# Recognition of a TetR-family protein by a minibinder

A tryptophan on one helix of the target, a TetR-family regulatory protein from Allokutzneria, formed the centre of the site covered by a 67-residue minibinder.

Target sequence: MPRQTQEQLTAEIVAIAGRLFGAQGYGATSVQQIADAMGYSKAAVLYHFPSKDTLLAAVLDEAASIINTIVDDAAARAGDDARRHAVQRYVDLALTRSELGSLLDISGRHAEVRALAEAGMRLRELLRADDSPEAGVRVDMALWGVMFTARVTAADHDTTRAAMVRAAMDLLKIKG

Starting binder: PSFYFFGFYTSEEIKELLKQLEEVMRESGNPELYREFRRIKRAYESGRIDAQELHRALYELIMAFDN

All structures were generated by a model, and the effects on binding were predicted from them rather than measured.

That tryptophan, W144, initially met binder Y9 from the N-terminal loop, I14 and L17 from helix 1, and L54 and H55 from helix 3. Further along helix 3, Y59, I62 and M63 gathered around target L171, and binder D66 formed a salt bridge with target R138. Each variant was made from the incumbent, the best design up to that point.

## G7F, L17M and M63W

Our model estimated that G7F, L17M and M63W together diminished binding. Loop residue G7 had lain near target Y90 and W144, L17 against target D140, M141 and W144, and M63 against target D170 and L171. The added rings may have crowded the interface, but no reliable pose emerged and no single edit could be blamed.

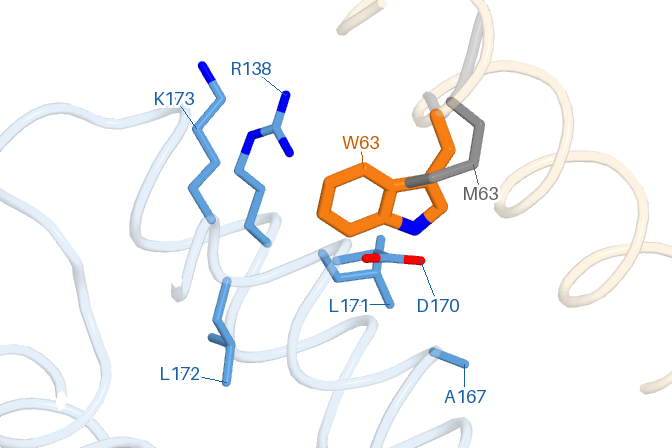
M63W overlaid on the incumbent's pose, with the old side chain gray, the new one orange, and target residues including D170 and L171 blue. Dashes in these pictures mark polar contacts in a single prediction; the text goes by what most predictions agree on, which may be fewer bonds.

## F8P

The predicted effect of F8P on binding was detrimental. In the loop, F8 had rested against target G101 and S102. Proline removed the aromatic ring and constrained the backbone; either could have mattered, since the variant's placement was uncertain.

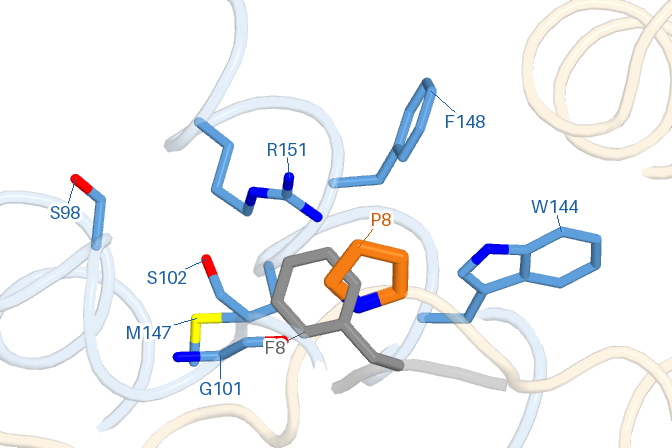
F8P overlaid on the incumbent's pose near target G101, S102 and M147.

## F8H

F8H seemed to hurt predicted binding. Histidine kept a flat ring to offer target G101 and S102, yet it too yielded no dependable pose. The two replacements suggested a preference for phenylalanine's larger nonpolar surface.

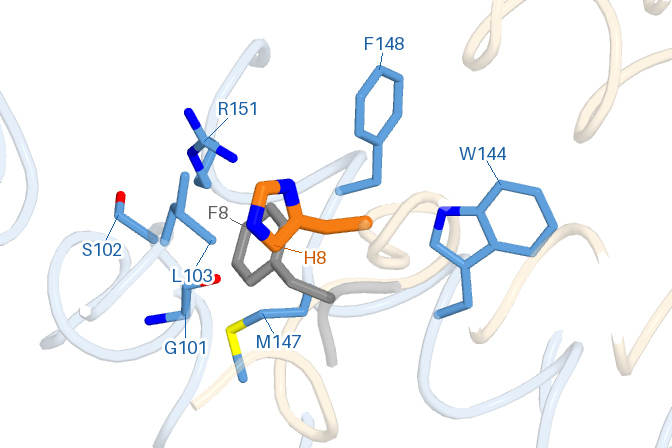
F8H overlaid on the incumbent's pose near target G101, S102 and F148.

## A51R, L54I and D66F

Applied to the incumbent, A51R, L54I and D66F disfavored modelled binding. These helix 3 edits altered two neighbours of target W144 and removed the carboxylate paired with target R138. The lost charge was a plausible cost, but the new contacts remained unresolved.

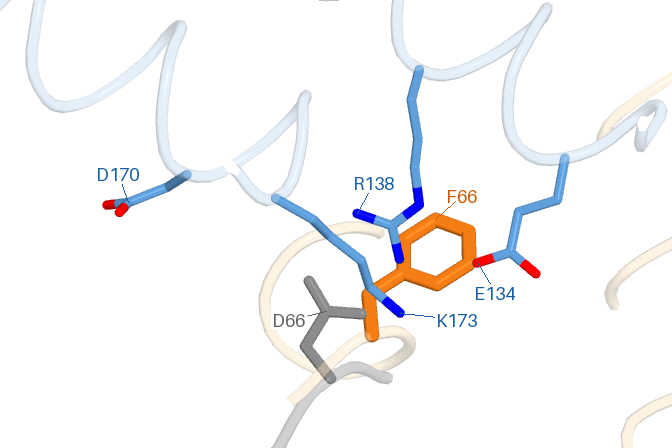
D66F overlaid on the incumbent's pose near target E134 and R138.

## S2D

Our model estimated that S2D left binding about the same. Neither serine nor aspartate at this loop position engaged the target consistently, and the edit was not kept.

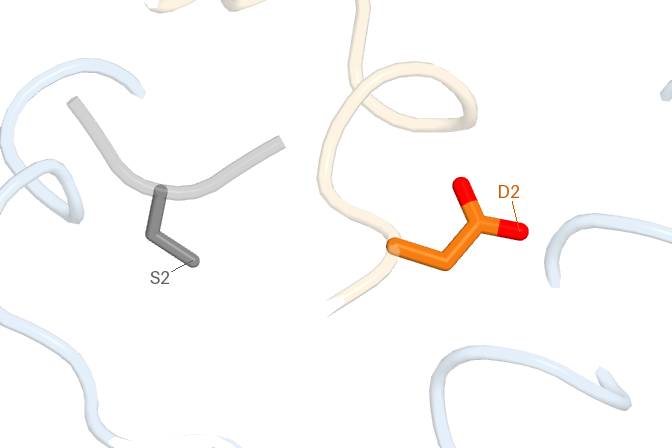
S2D, with the old binder overlaid on the new pose and no target residue close enough to draw.

## F65M

The computed effect of F65M on binding was favorable, and this variant became the incumbent. Near the end of helix 3, F65 had pressed against target E134, whereas methionine only brushed target E134 and R138. A flexible chain may have suited this charged edge better than a bulky ring, despite making less contact.

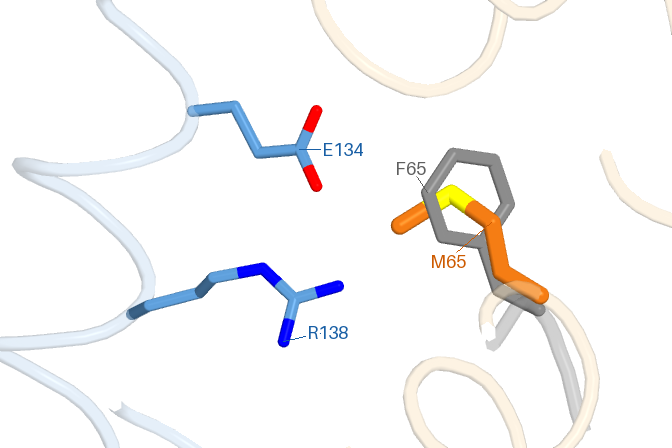
F65M beside target E134 and R138.

## M63F

M63F seemed to hurt predicted binding severely. Methionine had fitted against target D170 and L171, but the phenylalanine variant could not be placed reliably. This patch perhaps required a slender, flexible chain, an inference also compatible with the earlier variant containing M63W.

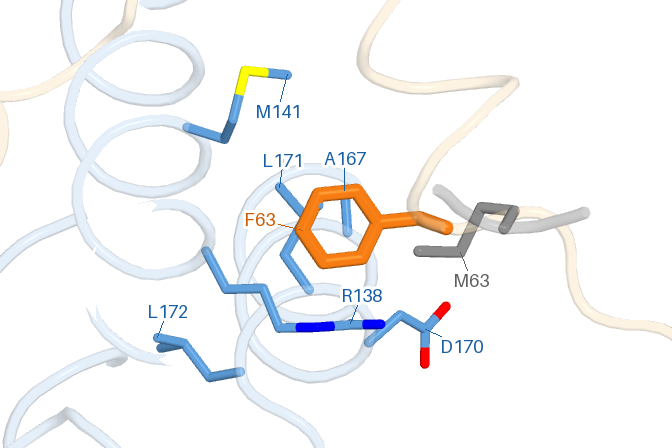
M63F overlaid on the incumbent's pose near target A167, D170 and L171.

## A51D

Applied to the incumbent, A51D was predicted to disfavor binding. Both side chains merely grazed target W144, while binder F3, elsewhere, lost contact with target A117. A charge beside the indole may have been costly to desolvate, although the local contacts offered no clear explanation.

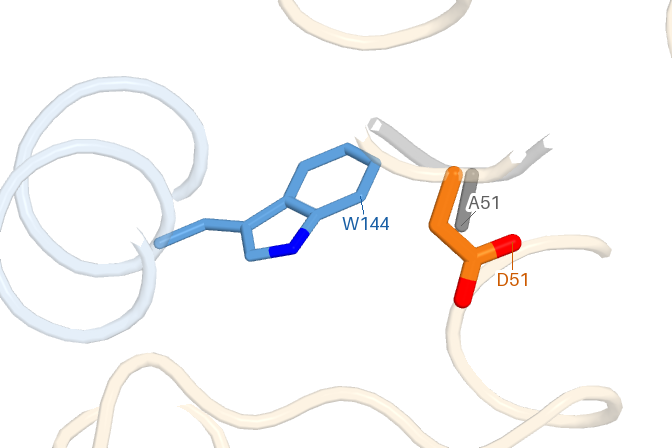
A51D beside target W144.

## Y9V, H55Q and I62F

Our model estimated that Y9V, H55Q and I62F together diminished binding. Valine lost Y9's hydrogen bond to the target D140 backbone and most of its contact with W144. Binder Q55 kept a hydrogen bond to the target G145 backbone and added one to T149, but let go of M141. Binder F62 added target R138 to its neighbours M141 and L171.

Gains elsewhere, including a hydrogen bond from binder Y59 to target D170, did not compensate. The central contacts may have mattered more, though the edits were not separated.

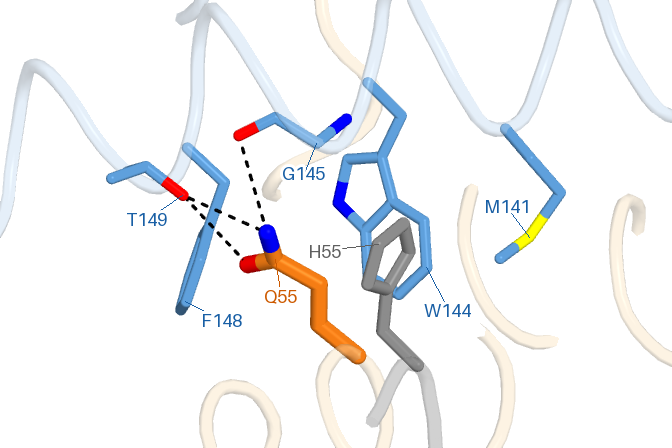
H55Q among target M141, W144, G145 and T149.

## F3V

The predicted effect of F3V on binding was roughly neutral. This loop position exchanged contact with target A117 for L104 and L116, apparently an even trade of nonpolar surfaces. The incumbent retained F3.

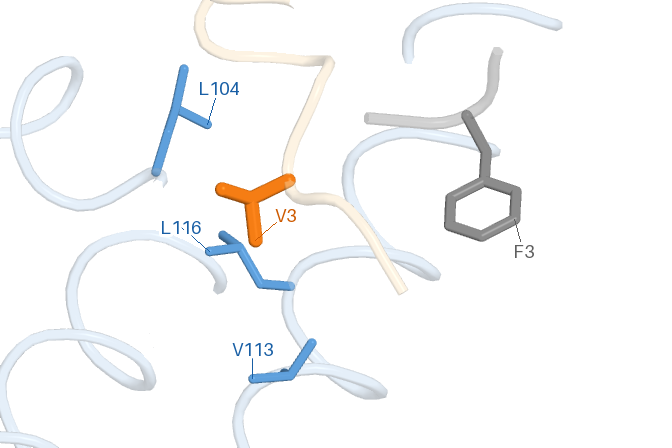
F3V near target L104 and L116, with the old binder overlaid on the new pose.

## D66E

D66E seemed to hurt computed binding greatly. Aspartate had paired with target R138 while lying close to the negatively charged target E134. Glutamate preserved the charge but added a methylene, and no trustworthy pose resulted. The carboxylate's exact reach therefore probably mattered.

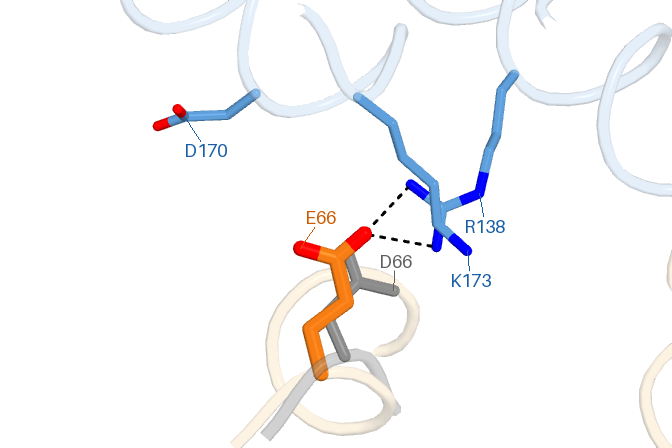
D66E near target R138, D170 and K173.

## I62V

Applied to the incumbent, I62V disfavored predicted binding. Valine still met target M141 and L171, but binder H55 and L58 lost their packing against M141, and binder F3 left target A117. Isoleucine's extra carbon may have supported the surrounding hydrophobic cluster.

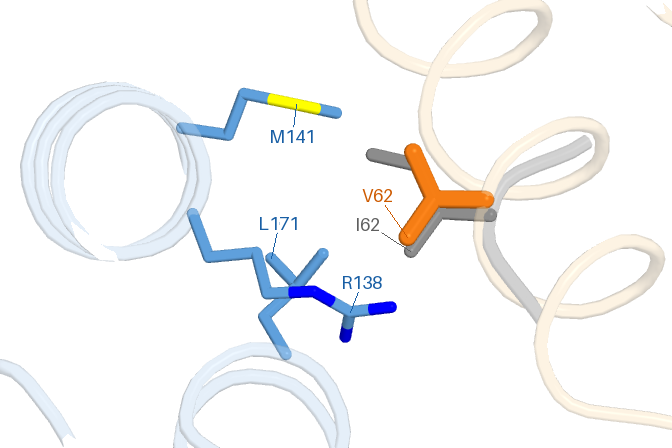
I62V beside target R138, M141 and L171.

## F3Y, L17R and L54I

Our model estimated that F3Y, L17R and L54I together sharply diminished binding. F3 had touched target A117, and both leucines had flanked target W144. Burying arginine there may have been costly even with target D140 nearby, but without a credible pose or separate edits the cause stayed open.

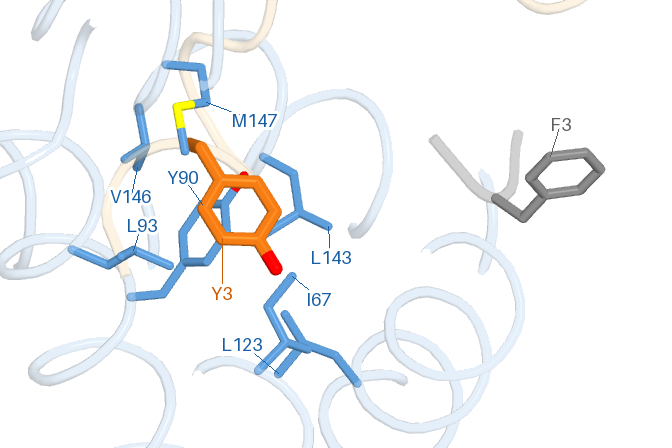
F3Y overlaid on the incumbent's pose near target I67, Y90 and L143.

## S2T, Q52M and D66N

The combined effect of S2T, Q52M and D66N on modelled binding was strongly detrimental. S2 had lacked a stable partner, Q52 on helix 3 had met target F148, and D66 had paired with target R138. The variant's geometry was uncertain. Neutral asparagine could not preserve the salt bridge, making it a plausible but unproven contributor.

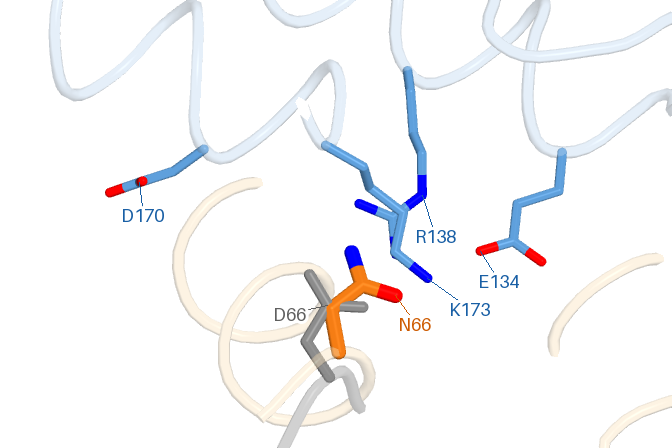
D66N overlaid on the incumbent's pose near target E134 and R138.

## P1R, E13G and Q52F

P1R, E13G and Q52F together seemed to help predicted binding greatly, and all were carried forward. Neither position 1 in the loop nor position 13 in helix 1 held a lasting target contact before or after. Binder F52 kept glutamine's contact with target F148 and also reached V152, a nonpolar pair suited to an aromatic ring.

The pose shifted as well. Binder F5, F6 and Y9 gained contacts with target A117, G120 and F148, respectively. Meanwhile F6 left target A63 and L100, and Y9 lost its hydrogen bond to the target D140 backbone. Q52F offered the most direct explanation, but the gain could only be assigned to the three edits jointly.

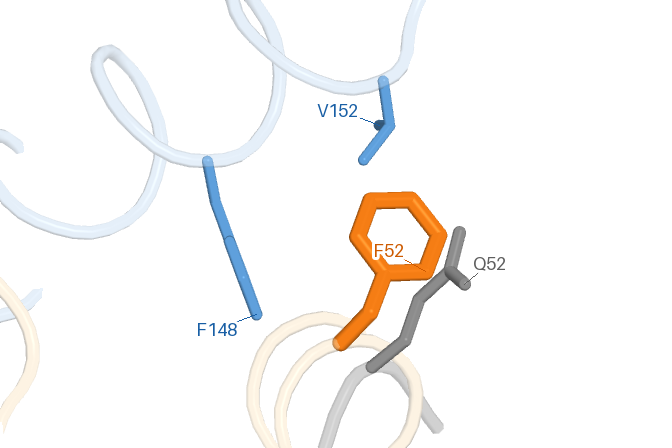
Q52F beside target F148 and V152.

## What the predictions favored

The best design combined P1R, E13G, Q52F and F65M. It was predicted to bind far better than the starting binder, through a confidently modelled interface.

Final binder: RSFYFFGFYTSEGIKELLKQLEEVMRESGNPELYREFRRIKRAYESGRIDAFELHRALYELIMAMDN

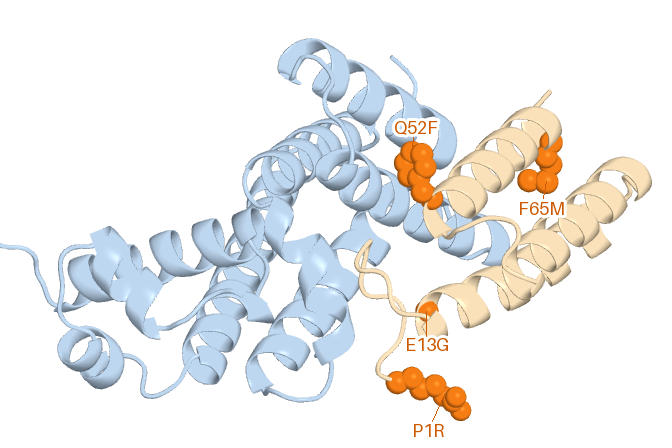
The final complex, with the target pale blue, the binder pale orange and side chains differing from the start as orange spheres.

The predictions favored a largely nonpolar enclosure of target W144 and M141, supplied by binder Y9, I14, L17, L54, L58 and I62, with H55 hydrogen-bonding to the target backbone. The binder's aromatic loop extended this surface: F6 and F8 shared target L116, and Y4 bonded to the target D140 backbone. Along helix 3, the preferred design placed an aromatic ring at 52, isoleucine at 62, flexible methionines at 63 and 65, and aspartate at 66 facing target R138.

The predictions argued against proline or histidine at binder position 8, aspartate at 51, a shorter chain at 62, an aromatic ring at 63 and a longer acid at 66.